# Side-chain changes in a minibinder against an ACT domain-containing protein

The target was an ACT domain-containing protein from unclassified Spirochaetota.

Target sequence: MDIQERIEKNISQVIREELGDSIHPDKLNSIIKNITEKLTFCLTPDELVLLRIKMDEKTQRELAVLSVIGQDSVGIVAEVTKVLAESRANIEGMNQAIVSGYFALILTIDISGMTVSLDELQSMMDKIAEKKNLRIFIQHENIFKSMNRI

Starting minibinder: GLSLAERMERAARAAEARGSSTGDYLRLLKDRLERYRSGEIPVDADRLRFYNDDPTVQALYDEYYREVNQ

Structure prediction before any mutation:
Amino acid sequence: MDIQERIEKNISQVIREELGDSIHPDKLNSIIKNITEKLTFCLTPDELVLLRIKMDEKTQRELAVLSVIGQDSVGIVAEVTKVLAESRANIEGMNQAIVSGYFALILTIDISGMTVSLDELQSMMDKIAEKKNLRIFIQHENIFKSMNRI
Amino acid sequence: GLSLAERMERAARAAEARGSSTGDYLRLLKDRLERYRSGEIPVDADRLRFYNDDPTVQALYDEYYREVNQ
């Protein structure tokens, strides 16, 4: 269960859902391949461990990964980073790829001092996603599967 | 000629005019370049990665990366 593989699957799923009916499969596959090949995670092995732990007593760090995927438009990065700043979530790494007008942005964020819950952050990001026709995923490994319950 | 920061700002305005988020990112990179040059923060270039299939935009990022990645 590699976080990078899961993010790459999410990118592929979103782009196929948005384009799958409207372009040739070869071009669709090329866009997905180029975006995923150009994206790089900034996480060190130690940060990957911290992502799986809610709070590290030694470092007081808790990390999450935020993925923003969809058609490129003005203001996406600005709106996302504004919400993170207002929530006191620190950006530890950022990787962006734009290919053929499609946009993928992967942020590693330190949520240790964040003033809202992950659910509240997701709700704030959902408003941006609806406004901009994007898909926005927040991933924190230790919470992910247990939160699928209703 | 124009400095890298000035070229980034001009490219950011052009990207905004065509409806692209590229302008937001170029201004973020410009701000970090200016802080690097002033000595305000150490820059970890591997933490801010960028790819754009417009070669003019990508060349600005590559120049930024070379400067801040000693």

All structures and binding effects described here were computed, and none was measured experimentally.

## S20→A/F50→W

Predicted binding was much weaker with S20→A/F50→W than for the starting design, which served as the first template, the best design so far. The binder's loop residue S20 had hydrogen-bonded to target D72, and its strand residue F50 had rested against target Q96. Alanine lacks the hydroxyl and tryptophan needs more room, but the variant could not be placed reliably, and either change might have been responsible.

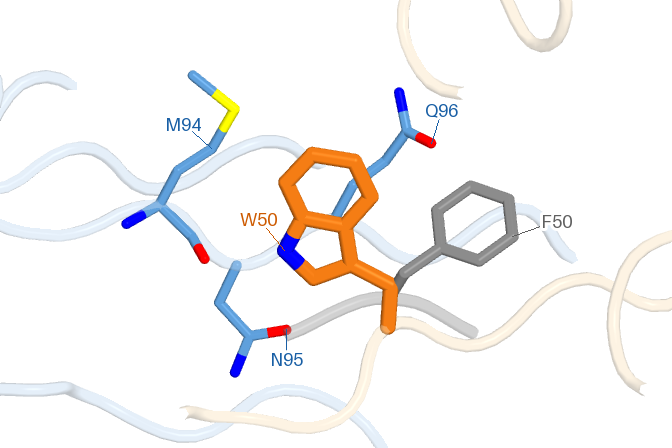
F50→W overlaid on the template's pose near target M94, N95 and Q96, with the old side chain gray, the new one orange and target residues blue. Each close-up shows one of several predicted models, with close polar atoms joined by dashes; only those that persist from model to model count as bonds in the text.

## G19→P/N52→L

The G19→P/N52→L variant was far less likely to bind, by the model. Binder G19, in a loop, had shared a backbone hydrogen bond with target V74, while N52, in the strand, only grazed target I98. Proline restricts the backbone and has no amide hydrogen, which may have disturbed the loop. No dependable pose emerged, however, and leucine's part remained unknown.

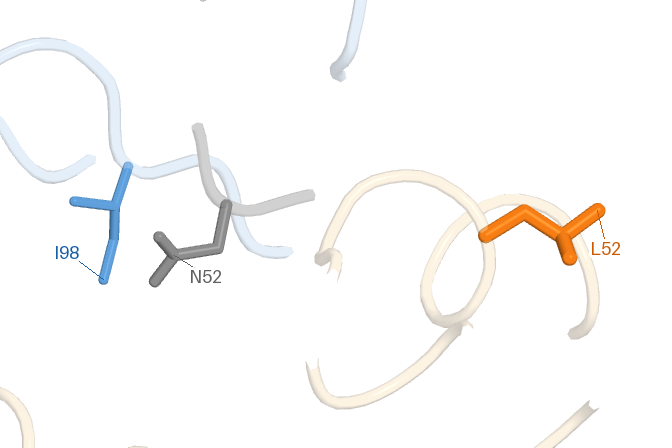
N52→L overlaid on the template's pose beside target I98.

## Y51→N

Y51→N, in the binder's strand, outperformed the template in silico and replaced it. Tyrosine had packed against target K38, A97 and V99 while pairing through its backbone with Q96 and I98. Asparagine paired with target M94 and Q96 instead, and hydrogen-bonded to N95.

The pose shifted: binder R49 gained a backbone bond to target E92, binder D24 gained one to the backbone of target I76, and binder R47 and L48 left target M94. The strand had apparently slid along its partner, into a register that may have suited a small polar side chain.

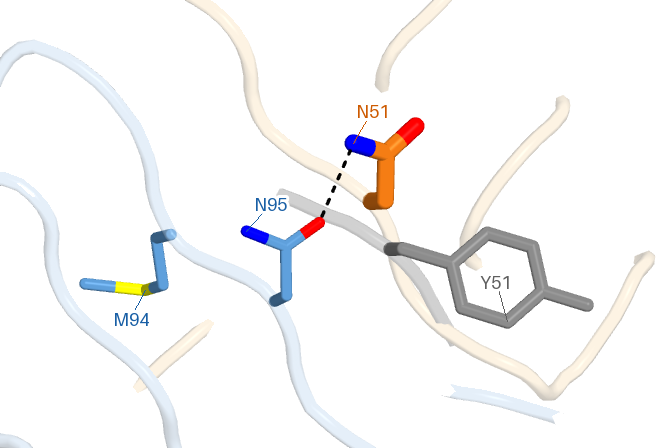
Y51→N near target M94 and N95, with the old binder overlaid on the new pose.

## S20→Y

With S20→Y, predicted binding became much weaker, and the model found no convincing pose. Serine had hydrogen-bonded to target D72. Tyrosine also carries a hydroxyl, but at the far end of a ring, probably too distant from the binder's loop to make the same bond.

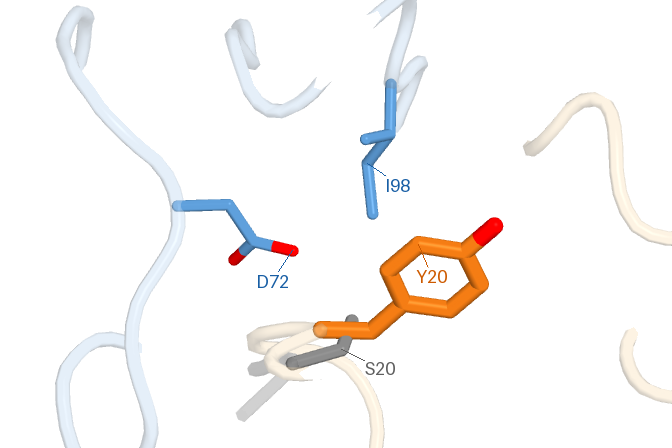
S20→Y overlaid on the template's pose near target D72 and I98.

## E16→N

E16→N, in the binder's first helix, underperformed in silico. Glutamate had only brushed target V74, whereas asparagine packed against it, so the contacts did not explain the loss. Asparagine's poorer fit to helices may have contributed.

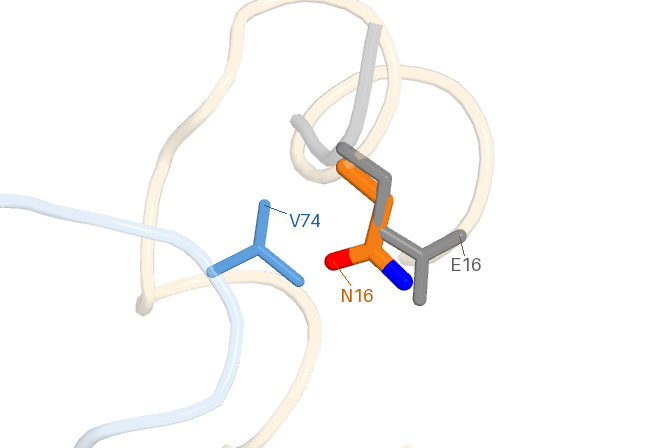
E16→N beside target V74.

## D24→N

The model rated D24→N far less likely to bind. From the binder's second helix, aspartate had hydrogen-bonded to the backbone of target G75, I76, V77 and A78, where a target helix begins. A carboxylate suits such a site because it accepts bonds from exposed amide groups and complements the positive end of the helix dipole.

Neutral asparagine kept only the bond to G75, along with packing on V77. The binder's strand also lost backbone bonds from R49 to target E92 and from N51 to target M94, although N51 gained contact with target K38.

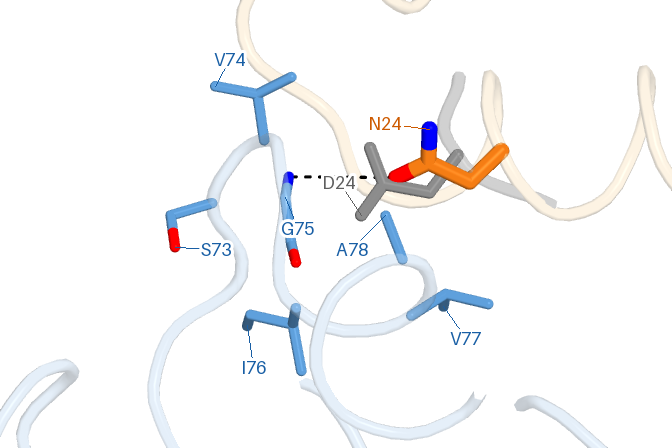
D24→N beside target S73 through A78.

## S21→Y

Predicted binding was much weaker for S21→Y, which yielded no trustworthy pose. Near the start of the binder's second helix, serine had hydrogen-bonded to target D72 and Q96, and its backbone to D72 and S73. An aromatic ring was probably too large for this close polar junction.

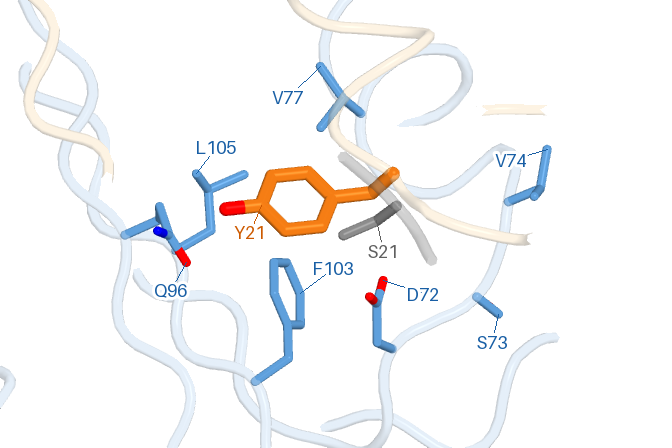
S21→Y among target D72, S73, V74, V77, Q96, F103 and L105.

## S21→Y/Y25→F

S21→Y/Y25→F underperformed by a wide margin in silico, again without a reliable pose. Binder Y25 had packed against target M94, a role phenylalanine could in principle fill. Because S21→Y alone had been so damaging, the variant showed only that Y25→F did not rescue it.

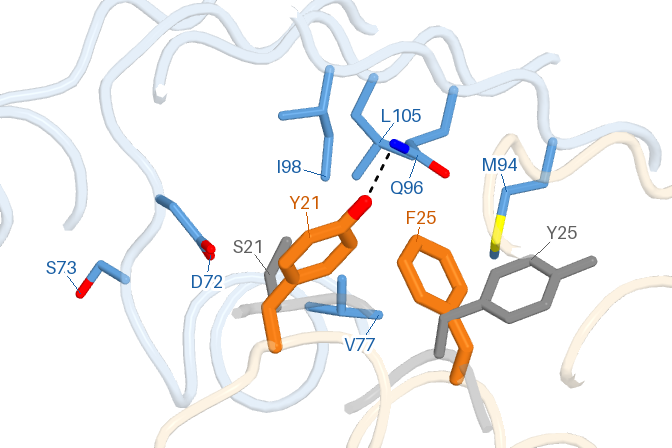
S21→Y/Y25→F among target D72, S73, V77, M94, Q96, I98 and L105.

## L48→V

L48→V gave stronger predicted binding and was carried into the template. In the loop before the binder's strand, both leucine and valine made only glancing contact with target I91 and E92. The gains lay elsewhere, as binder T22 hydrogen-bonded to target Q96 and binder Y25 packed against it. The shorter, branched side chain may have helped the binder settle, an indirect effect at most.

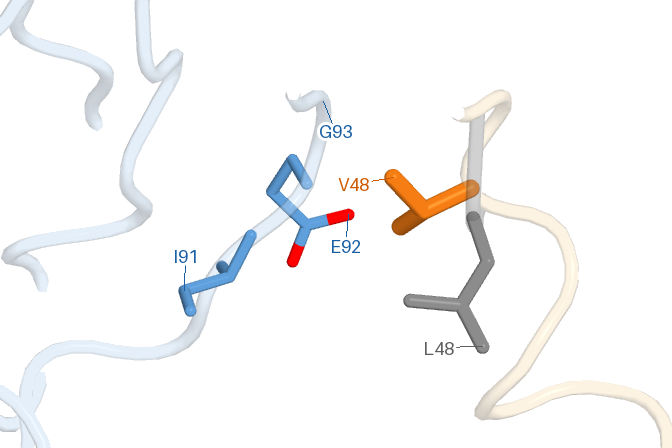
L48→V near target I91, E92 and G93.

## L28→G

By the model, L28→G left the binder much less likely to bind. Leucine, in the second helix, had packed against target M94, and glycine made no lasting contact. The change removed a hydrophobic partner for the methionine and may also have loosened the helix.

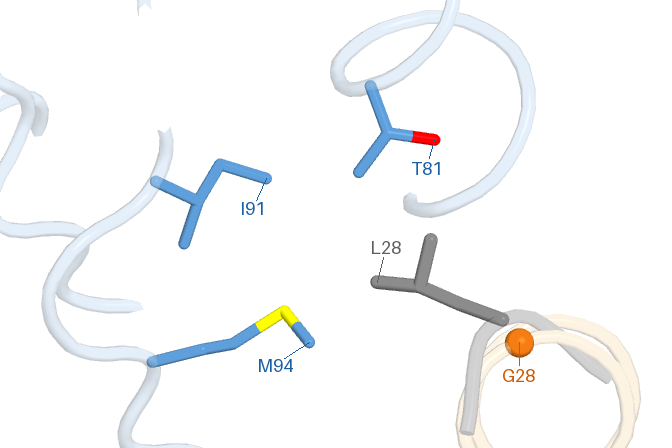
L28→G near target T81, I91 and M94.

## V48→F

V48→F underperformed the template in silico. Phenylalanine packed against target I91, which valine had merely skimmed, and binder R47 gained contact with target E92. The added contacts did not account for the decline, but the order of valine, leucine and phenylalanine suggested that this position preferred less bulk.

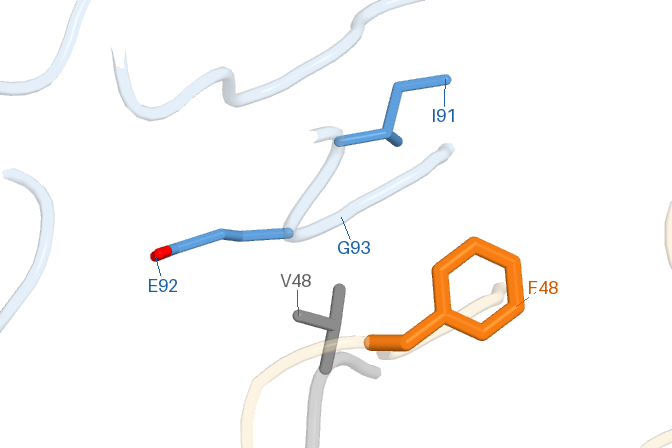
V48→F near target I91, E92 and G93.

## D24→W

Much weaker predicted binding followed D24→W. Tryptophan lay against target V77, A78, T81 and M94 but made none of aspartate's bonds to the start of the target helix. The pose shifted, giving binder R47 a salt bridge with target E47 while breaking the bonds from binder S21 to target S73 and binder T22 to target Q96. Hydrophobic coverage seemed a poor substitute for capping the helix.

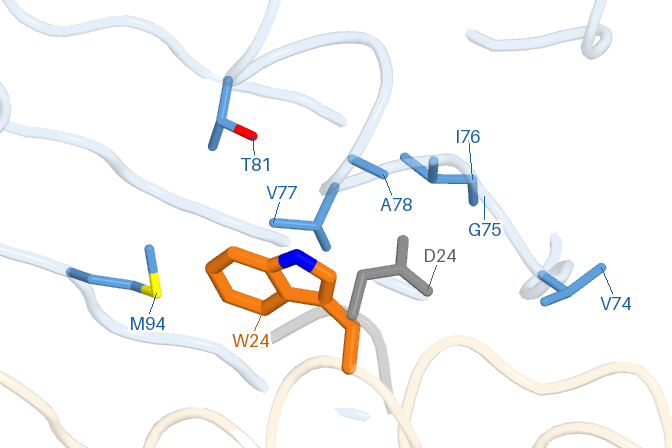
D24→W among target V74 through A78, T81 and M94.

## R32→Y/D53→N

The R32→Y/D53→N variant was more likely to bind, by the model, and became the template. In the binder's second helix, R32 had made no persistent target contact, and tyrosine lightly touched target I91. Just beyond the strand, N53 gave up aspartate's salt bridge with target K38 but retained the packing on K38 and A97 and the bonds to the backbone of Q96 and I98.

Binder R49 meanwhile gained a salt bridge with target E47 and a hydrogen bond to the backbone of target C42. Neither change was tested alone, so neither could be given the credit.

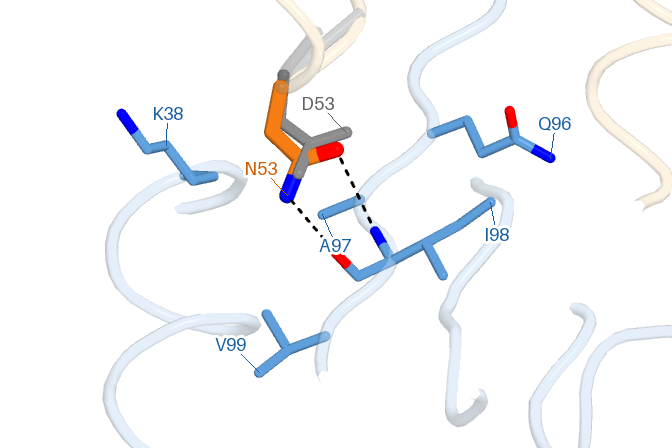
D53→N among target K38, Q96, A97, I98 and V99.

## S20→Y in the updated template

S20→Y made predicted binding much weaker in this background too. The serine that had bonded to target D72 was gone and no credible pose formed, reinforcing the inference that the loop needed a short side chain here.

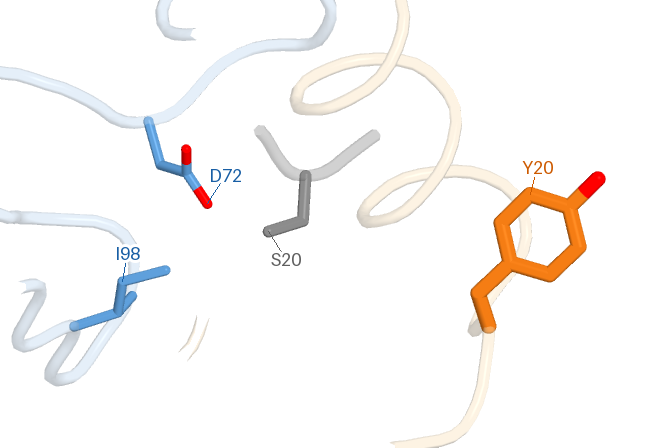
S20→Y overlaid on the updated template's pose near target D72 and I98.

## D24→N/N51→T

In silico, D24→N/N51→T underperformed severely and could not be positioned with confidence. It altered both the binder's helix-capping aspartate and the asparagine bonded to target N95. The earlier result for D24→N could account for the loss, leaving threonine's effect unresolved.

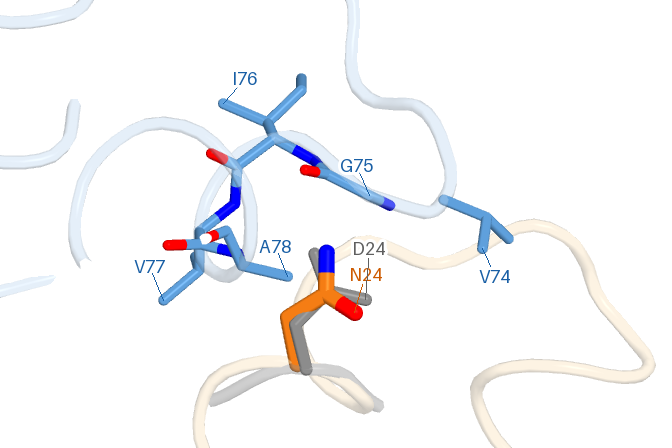
D24→N overlaid on the template's pose beside target V74 through A78.

## D24→N in the updated template

On its own, D24→N was again far less likely to bind, by the model. Asparagine packed against target V77 and A78 but lost all of aspartate's backbone hydrogen bonds. Binder S21 also lost contact with target I76, and binder N51 its bond to target N95. As the two side chains are similar in size, charge and bonding pattern were the likely difference.

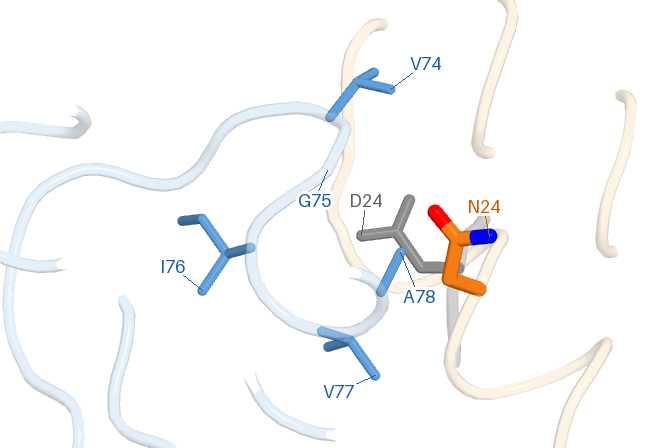
D24→N beside target V74 through A78.

## E16→P/R47→K

Predicted binding was much weaker with E16→P/R47→K. Proline lost the faint contact of binder E16 with target V74. In the binder's loop, R47 had lain against the like-charged target R61, whereas lysine just reached target E92. The pose moved, and binder G19, S20 and S21 lost bonds to target V74, D72 and S73, respectively. Proline may have distorted the helix leading into these residues, although the two changes were not separated.

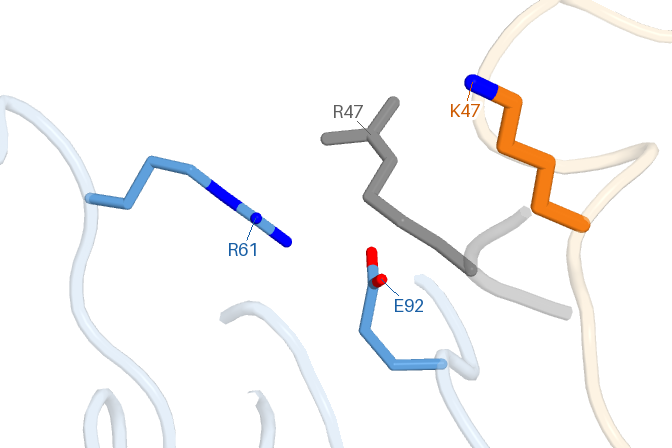
R47→K near target R61 and E92.

## D24→A

D24→A underperformed in silico, though less severely than the other replacements at this position. Alanine packed against target V77 and A78 but could not cap their helix, and binder S21 exchanged contact with target I76 for V77. Every replacement thus lost capping bonds, but the contacts did not show why alanine cost least.

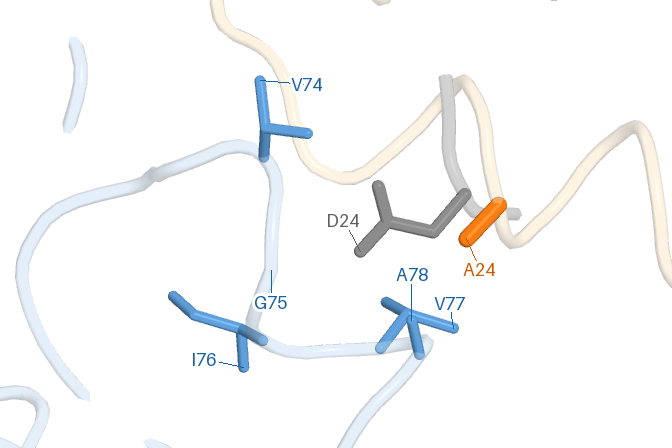
D24→A beside target V74 through A78.

## The final design and what the target favored

The best design combined Y51→N, L48→V and R32→Y/D53→N. Its predicted binding was much stronger than that of the starting design, and its interface was modelled with confidence.

Final minibinder: GLSLAERMERAARAAEARGSSTGDYLRLLKDYLERYRSGEIPVDADRVRFNNNDPTVQALYDEYYREVNQ

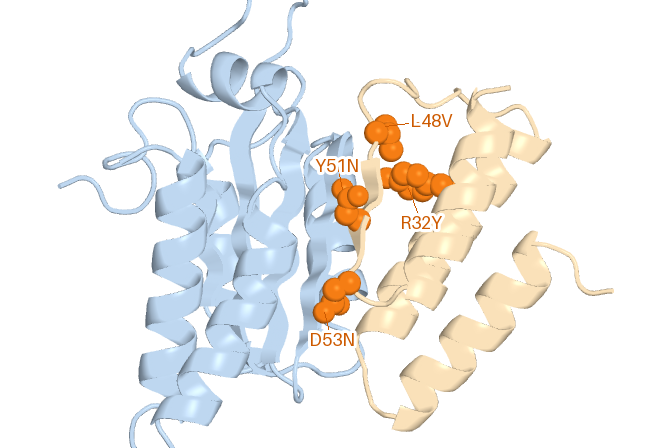
The final complex, with the target pale blue, the binder pale orange and side chains that differ from the start as orange spheres.

The predictions favored an aspartate at binder position 24 to cap the target backbone from G75 to A78, and small residues at positions 19 to 21, with serines bonding to target D72. They also favored hydrophobic cover for target M94, supplied by binder L28 together with Y25 and F50.

Along target E92 to I98, the preferred models paired a binder strand through its backbone, with asparagine at position 51 bonding to target N95 and a compact valine at 48. Binder R49 reached target E47, while the salt bridge from binder position 53 to target K38 appeared dispensable.

The predictions disfavored tyrosine at binder positions 20 and 21, every tested replacement of D24, glycine at 28, phenylalanine at 48 and asparagine at 16. Prolines at 16 and 19 were suspect, though each was tried only with another change. Extra packing alone was no guide to stronger predicted binding, particularly where it displaced hydrogen bonds to the target's backbone.